The antibody Fv followed here covered a mostly helical surface of a W2 domain-containing protein from Mortierellaceae, where aromatic and aliphatic side chains lay among charged ones. All structures and changes in binding were computational predictions, not experimental observations.

Target sequence: MAREIKTRSKLLKRFVTTEKHQRALLGGFERAIVESKTLMQKAPLILKAFYDNDIVDEEVILKWGEKPTKKYVSRESAKDVRTRVEPFLRWLAEAEEDSDEDSDEE

Starting design: VH: EVQLQESGPSLVKPSQTLSLTCSVTGDSITDGDWNWIRKFPGNKLEYMGYIDAKGRTYYNPSLESRISITRDTSKNQYYLQLNSVTTEDTATYFCARIVGVFNIGYWGQGTTLTVSS VL: QAVVTQESALTTSPGETVTLTCRSSTGAVTKNNAANWVQEKPDHLFTGLIGGTSDRTPGVPARFSGSLIGDKAALTITGAQTEDEAIYFCALRFKRNFVFGGGTKLTVL

The two are predicted to dock like this:
Amino acid sequence: MAREIKTRSKLLKRFVTTEKHQRALLGGFERAIVESKTLMQKAPLILKAFYDNDIVDEEVILKWGEKPTKKYVSRESAKDVRTRVEPFLRWLAEAEEDSDEDSDEE
Amino acid sequence: EVQLQESGPSLVKPSQTLSLTCSVTGDSITDGDWNWIRKFPGNKLEYMGYIDAKGRTYYNPSLESRISITRDTSKNQYYLQLNSVTTEDTATYFCARIVGVFNIGYWGQGTTLTVSS
Amino acid sequence: QAVVTQESALTTSPGETVTLTCRSSTGAVTKNNAANWVQEKPDHLFTGLIGGTSDRTPGVPARFSGSLIGDKAALTITGAQTEDEAIYFCALRFKRNFVFGGGTKLTVL
């Protein structure tokens, strides 16, 4: 559960202070996720905890989501993680809901 | 255990501003997404919007010109303000917390508000 | 503009399996719609059962499960109980908004 991340967020933020550190944290997240089916299933919740607790900036998460690379895991595994968290990434990227666009009331 | 409780007036006149409070216990409003949802007569539910853990808001476009959601973290409360109400705003108003990533999981008891002359 | 449609009423019996469906006017329901199922019992007692298509809210009985079936979101109650008599609303996410269906009144006889 994301409670561990919340509990340790003050400590994480002491060591995760730059965009480079945030990208490295997301890389470690990828490694941990691909080694465990349980963590893979909870990946969206873990990523949301990084966002909610200000551990990783929104724009860093979104850039990470757009570009699967083989730096930390295989490229196929990187794609699998991003597919798993896709609903959250789309939620995060969509800054405004336009219900007028979904209707004929323009 | 997280508990949400709505409070505010039960009657508001047309053209006035509706103001409601959600008091939260068992969790901090700086954690998670805190929502307002209303139920009209006739089983019609409308999602109104949220304030998130960072204090950022989202509003349903149908209400965007009239709605404001704010919070006071020291009181562990968040608030709904709806301007320029009409009789069509008569509803039962609920505060709700997202559980996990997308679950509208925990709801308050609701408070019924009537807009009438 | 999205319209979310549910059966208006369904009847089942204790021990039976019943499936409620949730359809979108904009097309097939996908995991990106993050389908929610919410139960209303008398006196405005709302409980969120399912969100993110299939994720059960903690404390919700295992007989409630969520899925996608064809182009629709579905709530399946496996082994319905008399206390499951309620109104069930689905909600579908569009961007950061949720659009609710009209609710299904489930009668358990």
């Amino acid at each position: 559960m994301a409670r561990e991340i919340k509990t340790r967020s003050k400590l994480l933020k002491r060591f995760v202070t730059t965009e480079k550190h945030q990208r490295a944290l997301l890389g470690g997240f990828e490694r941990a996720i691909v080694e465990s089916k349980t963590l893979m299933q909870k990946a969206p919740l873990i990523l949301k905890a990084f966002y909610d607790n200000d551990i990783v900036d929104e724009e860093v998460i979104l850039k990470w989501g757009e570009k699967p690379t083989k730096k930390y895991v295989s490229r196929e595994s990187a794609k699998d993680v991003r597919t798993r968290v896709e609903p959250f990434l789309r939620w995060l990227a969509e800054a405004e809901e336009d219900s007028d666009e979904d209707s004929d009331e323009e | 255990e997280v508990q949400l409780q709505e409070s505010g007036p039960s009657l508001v006149k047309p053209s006035q501003t509706l103001s409601l409070t959600c008091s939260v216990t068992g969790d901090s409003i700086t954690d998670g997404d805190w929502n307002w949802i209303r139920k009209f007569p006739g089983n019609k539910l409308e999602y109104m919007g949220y304030i998130d853990a960072k204090g950022r808001t989202y509003y349903n476009p149908s209400l965007e010109s009239r709605i404001s959601i704010t919070r006071d973290t020291s009181k562990n409360q968040y608030y709904l303000q709806l301007n320029s109400v009409t009789t069509e705003d008569t509803a039962t108003y609920f505060c709700a917390r997202i559980v996990g990533v997308f679950n509208i999981g925990y709801w308050g008891q609701g408070t019924t508000l009537t807009v009438s002359s | 503009q999205a319209v979310v449609t549910q059966e208006s009423a369904l009847t089942t019996s204790p021990g039976e399996t019943v499936t409620l469906t949730c359809r979108s006017s904009t097309g097939a329901v996908t995991k990106n719609n993050a389908a929610n199922w919410v139960q209303e019992k008398p006196d405005h007692l709302f409980t969120g059962l399912i969100g993110g298509t299939s994720d059960r809210t903690p404390g919700v009985p295992a007989r409630f499960s969520g899925s996608l079936i064809g182009d629709k979101a579905a709530l399946t109650i496996t082994g319905a109980q008399t206390e499951d008599e309620a109104i069930y609303f689905c909600a579908l996410r569009f961007k950061r908004n949720f659009v609710f269906g009209g609710g299904t009144k489930l009668t358990v006889l």

Numbering runs sequentially along each chain. Binder residues are marked VH or VL, and unmarked residues belong to the target. Each design was made from the running best, initially the starting design, and compared with it.

In the variant with VH K54E, VH Y58F and VL K31L, the predicted interaction with the target was greatly weakened. In CDR-H2, VH K54 had bonded to the Y51 backbone and formed a salt bridge with D54, so glutamate there probably invited repulsion. Leucine could not replace the hydrogen bond from VL K31, in CDR-L1, to the T83 backbone. The variant had no reliable pose against which to check either idea, and the starting design stayed.

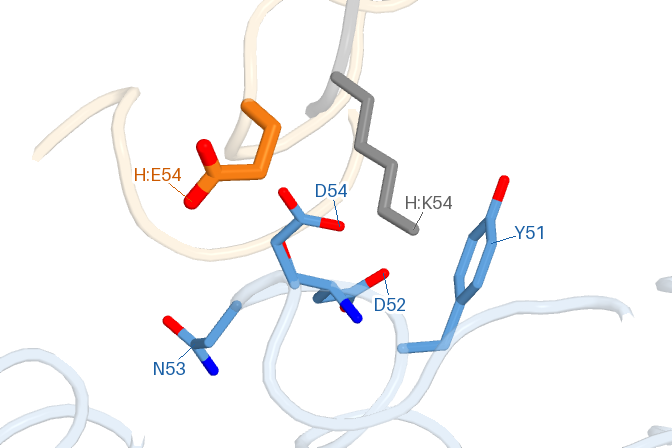
VH K54E is shown near target Y51 and D54, with the old side chain gray, the new one orange and target residues blue. Throughout, dashed lines are the polar contacts of just the one model drawn; the text goes by what most predictions agree on, which may be fewer bonds.

The combined VH D52N, A53W and R56E change was predicted to hurt binding severely. VH R56 had hydrogen-bonded to Y51 and paired with E58, while the other two CDR-H2 positions had little or no contact. Reversing a charge beside E58 was a plausible cause, but the complex could not be placed with confidence, and the mutations were dropped.

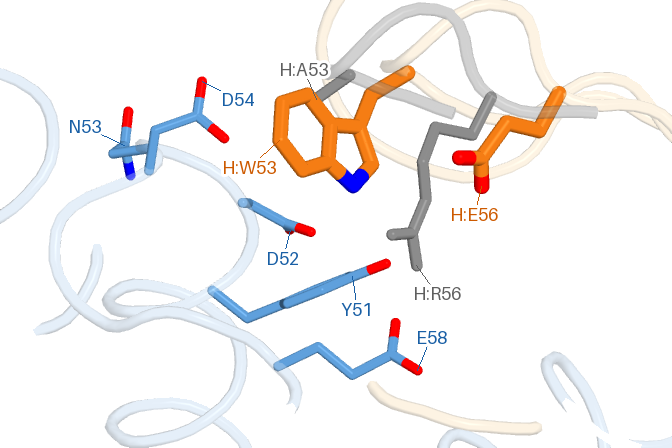
VH R56E and A53W are shown with target Y51, D54 and E58.

The variant carrying VH A53R, VH K54W and VL R93W, modelled with the target, was seemingly a far weaker binder. VL R93, in CDR-L3, had rested against W91 and paired with E94. Tryptophan could preserve neither that salt bridge nor the one from VH K54 to D54. Again no dependable pose emerged, and nothing was kept.

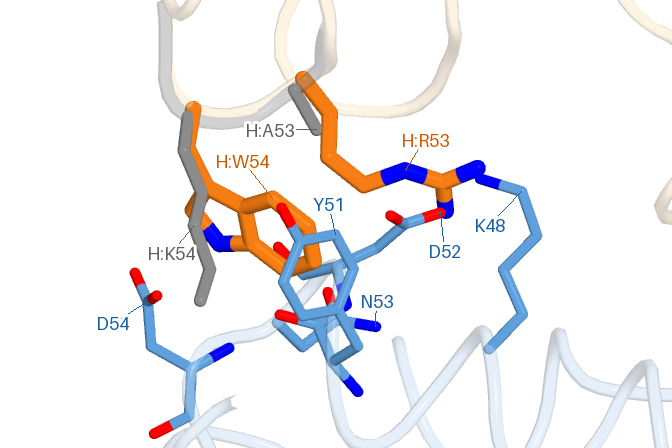
VH K54W and A53R, laid onto the earlier design's pose, are shown with target Y51, D52 and D54.

Once VH D33Q, VH Y50M, VH Y58F and VL F94L were introduced, the Fv became a weaker binder in the prediction. VH D33, in CDR-H1, had paired with K48 despite sitting near the like-charged D52; glutamine lost that salt bridge and only grazed W91. The other positions made marginal contact at most, and the pose shifted. The lost charge pair may have mattered, and the starting design remained.

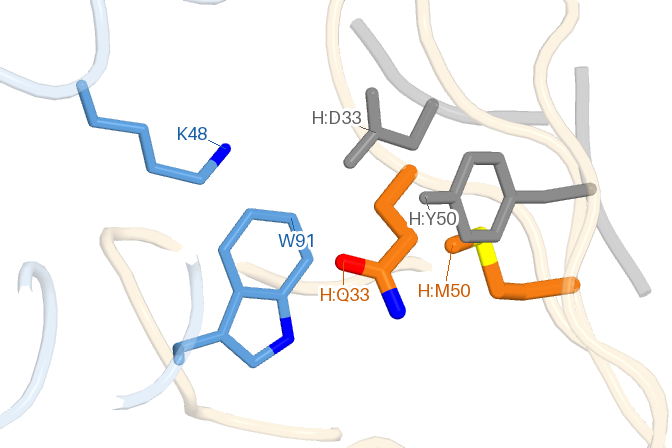
VH D33Q and Y50M are shown with target K48 and W91.

VH Y50Q, compared with the running best, produced tighter predicted binding. Tyrosine and glutamine alike only brushed W91, so this position's contacts did not explain the gain. The pose shifted, perhaps because the slimmer side chain let the Fv settle differently. This design became the running best.

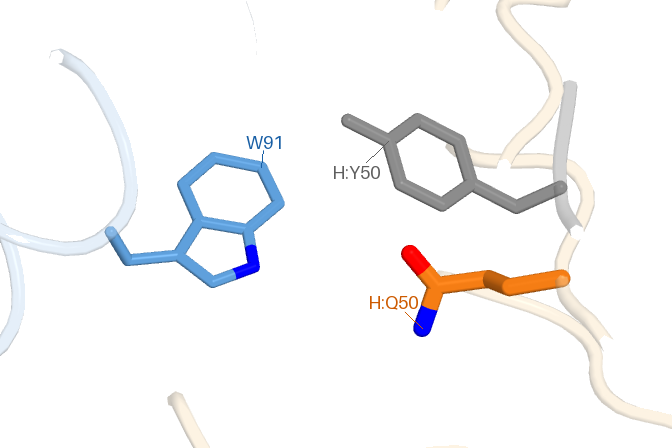
VH Y50Q is shown with target W91.

In the VH V101T variant, the modelled interaction was weakened. This CDR-H3 valine had nestled against P44, L45, K48 and F88, whereas threonine retained only F88. The two residues are nearly the same shape, but threonine trades a methyl for a hydroxyl, which suggested that this patch preferred a nonpolar partner. Valine stayed.

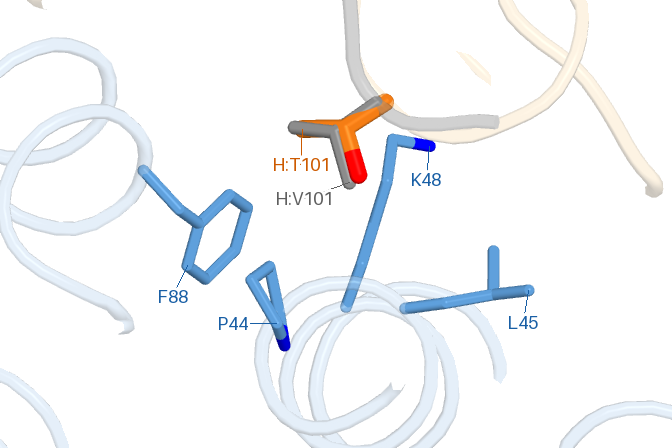
VH V101T is shown with target P44, L45, K48 and F88.

The joint change of VH T30I, VH K54R, VH F102Q and VL K31R hurt predicted binding. VH F102, in CDR-H3, had lain against P87, F88 and W91; glutamine exchanged that packing for a hydrogen bond to the P87 backbone. VL K31 had been bonding to T83 and, in the running best, pairing with E86, but arginine lost both and approached the positive R84. VH R54 kept the D54 salt bridge without the Y51 backbone bond, and VH I30 lost a faint contact with K6. Keeping a charge evidently did not guarantee keeping its contacts. The set was discarded.

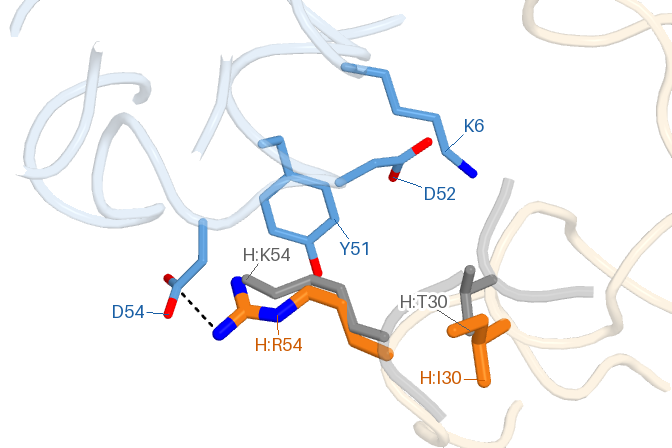
VH K54R and T30I are shown with target K6, Y51, D52 and D54.

The VH F102L variant, modelled in complex, was seemingly no different as a binder. Leucine still met P87 and W91 but not F88. Elsewhere, VH V101 lost L45, while VL N32 gained a hydrogen bond to E86. An aromatic ring thus seemed dispensable, although the new bond may have masked a cost. The running best was unchanged.

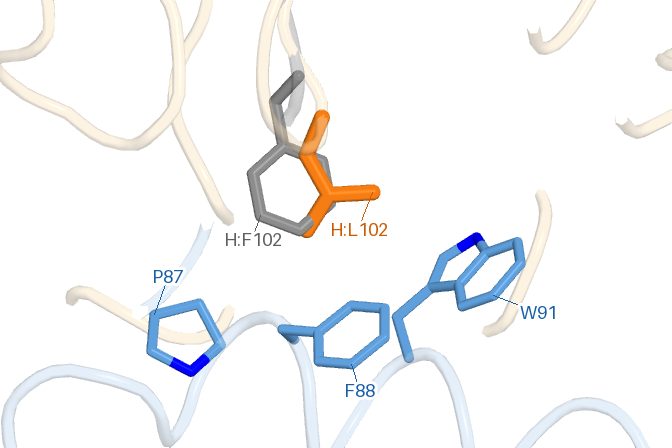
VH F102L is shown with target P87, F88 and W91.

Once VH D52R was introduced, the Fv became a weaker predicted binder. Aspartate had only skimmed Y51 and W91, while arginine pressed against both and hydrogen-bonded to Y51. Those added contacts did not account for the loss, though the accompanying shift in pose may have. The mutation was not kept here.

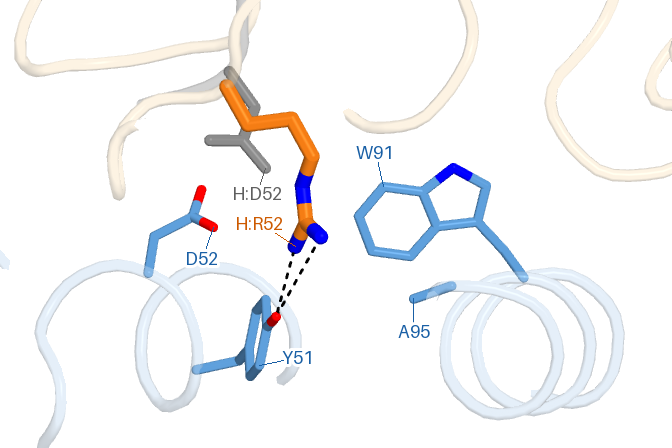
VH D52R is shown with target Y51 and W91.

VH D31Q with VL K31W, K95H and R96I, set against the running best, produced much looser computed binding. In CDR-H1, a salt bridge to K6 became a hydrogen bond. VL W31 lay against R84 and P87, forfeiting the polar links to T83 and E86. In CDR-L3, VL H95 added a hydrogen bond to E94, and VL I96 left W91 and A95 for E94. The new bonds apparently could not offset the losses, and none of these mutations survived.

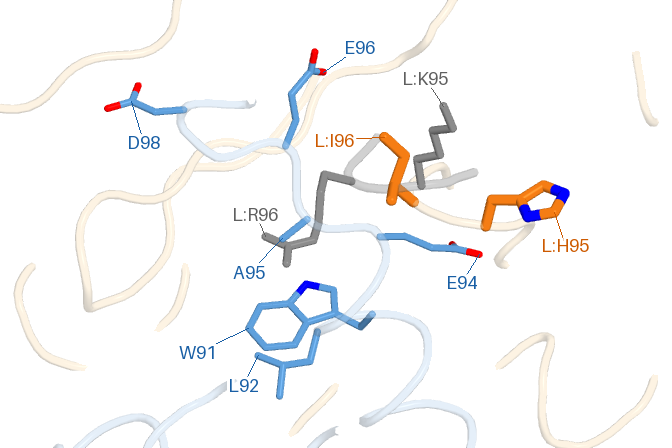
VL R96I and K95H are shown with target W91, E94 and A95.

In the VH T30Y variant, the predicted interaction was essentially preserved. Threonine had scarcely reached K6, and tyrosine found no steady partner, consistent with a position at the rim of the interface. The running best stood.

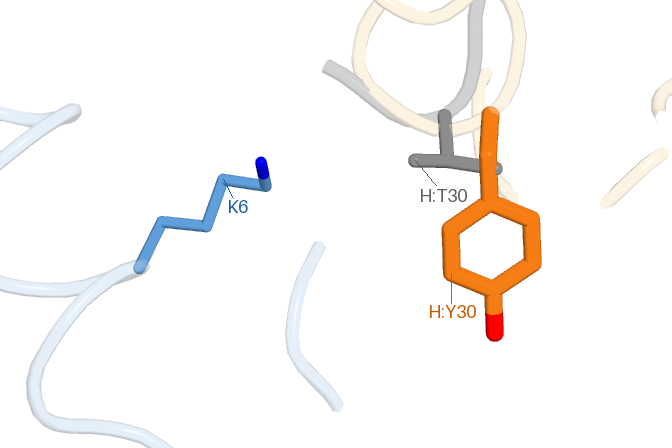
VH T30Y is shown with target K6.

The combined VH D31N, VH R56Y and VL R96M change helped predicted binding. VL M96 gave up arginine's hydrogen bond to the W91 backbone but lay along W91, E94, A95 and D98, as might suit a flexible, nonpolar chain on a helix face. VH N31 held K6 by a hydrogen bond instead of a salt bridge. VH Y56 lost the links to Y51 and E58, which were therefore not indispensable. No mutation could be credited alone, and all three entered the running best.

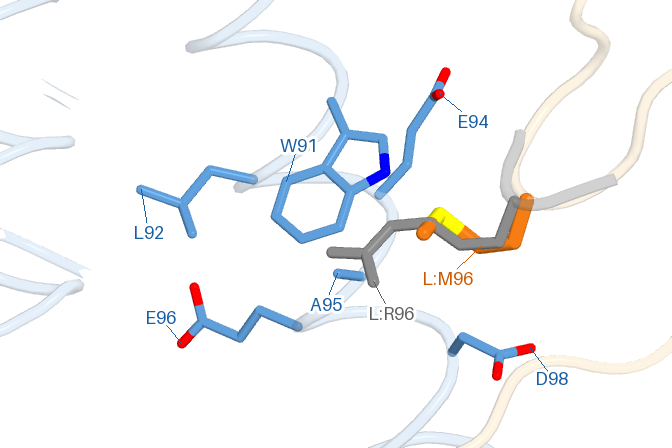
VL R96M is shown with target W91, E94, A95 and D98.

The variant with VH N31D, D52R, A53V and Y58G, modelled with the target, was seemingly a stronger binder. VH D31 restored the K6 salt bridge, VH R52 leaned on W91, and VH V53 touched target D52 as alanine had. VH G58 gave up contact with A95 and just reached D98, while framework VH E64 was no longer near the like-charged D102. Since VH D52R alone had fared worse earlier, either its new neighbours accommodated it or the other mutations outweighed it. This became the running best.

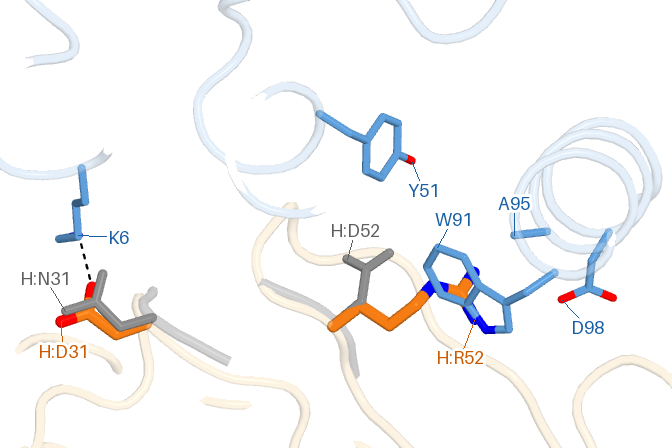
VH N31D and D52R are shown with target K6, Y51 and W91.

Once VL D55G was introduced, the Fv became a much weaker binder in the model. This CDR-L2 aspartate had formed a salt bridge with R84, and glycine made no steady contact. As the only mutation, it pointed to the value of that charge pair, although glycine might also have loosened the loop. Aspartate was retained.

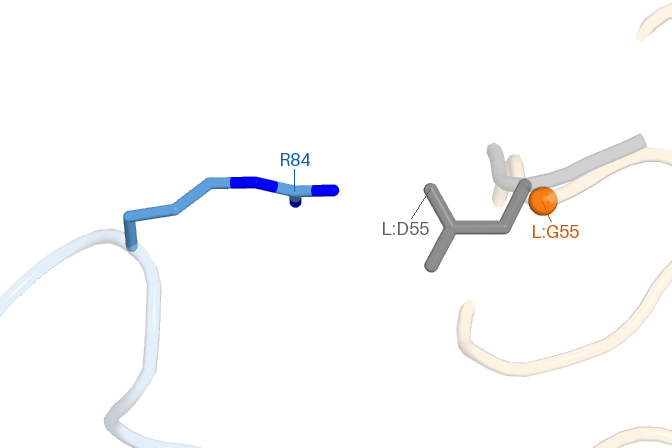
VL D55G is shown with target R84.

VH R52D with VL M96R and F98W, compared with the running best, produced far looser predicted binding. VH D52 lost touch with W91, and VL R96 regained its bond to the W91 backbone but no longer lay along E94 and D98. Neither residue at VL 98 contacted the target steadily. The reversions plausibly thinned the packing around W91, though an indirect effect of VL F98W remained possible. These mutations were left behind.

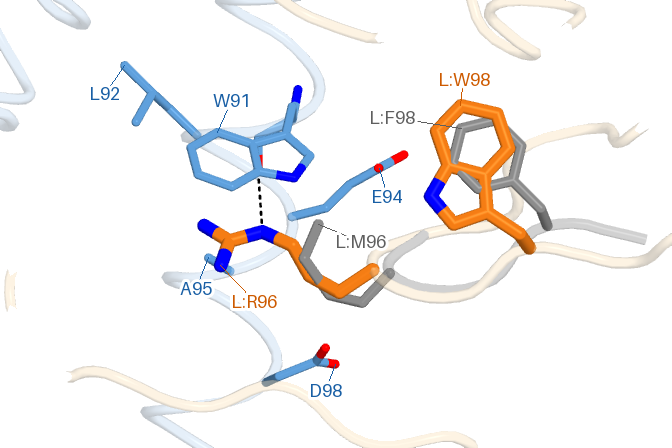
VL M96R and F98W are shown with target W91, E94, A95 and D98.

The best design overall carried VH Y50Q, D52R, A53V, R56Y and Y58G with VL R96M. Its interface was modelled confidently, and it was predicted to bind far better than the start.

Final design: VH: EVQLQESGPSLVKPSQTLSLTCSVTGDSITDGDWNWIRKFPGNKLEYMGQIRVKGYTGYNPSLESRISITRDTSKNQYYLQLNSVTTEDTATYFCARIVGVFNIGYWGQGTTLTVSS VL: QAVVTQESALTTSPGETVTLTCRSSTGAVTKNNAANWVQEKPDHLFTGLIGGTSDRTPGVPARFSGSLIGDKAALTITGAQTEDEAIYFCALRFKMNFVFGGGTKLTVL

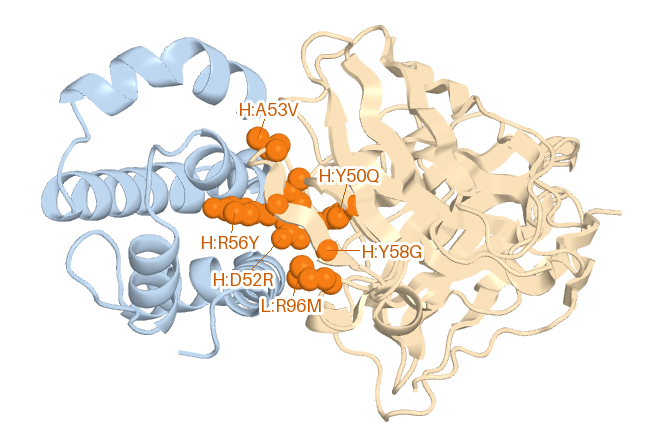
The final complex is shown with the target pale blue, the binder pale orange and side chains that differ from the start as orange spheres.

The predictions favored a nonpolar centre surrounded by matched charges. Single mutations supported valine at VH 101 against P44, L45 and F88, aspartate at VL 55 opposite R84, and glutamine over tyrosine at VH 50. Either phenylalanine or leucine served at VH 102, against P87 and W91. On weaker evidence from combined mutations, the predictions favored VL M96 along the W91 helix and, in the final setting, VH R52 against W91. They likewise favored keeping VH D33 opposite K48, VH K54 opposite D54, VL K31 by T83 and E86, and VL R93 opposite E94, with aspartate or asparagine at VH 31 facing K6. The changes to avoid were polar side chains in the nonpolar centre, glutamates facing D54 or E58, and loss of the R84 salt bridge.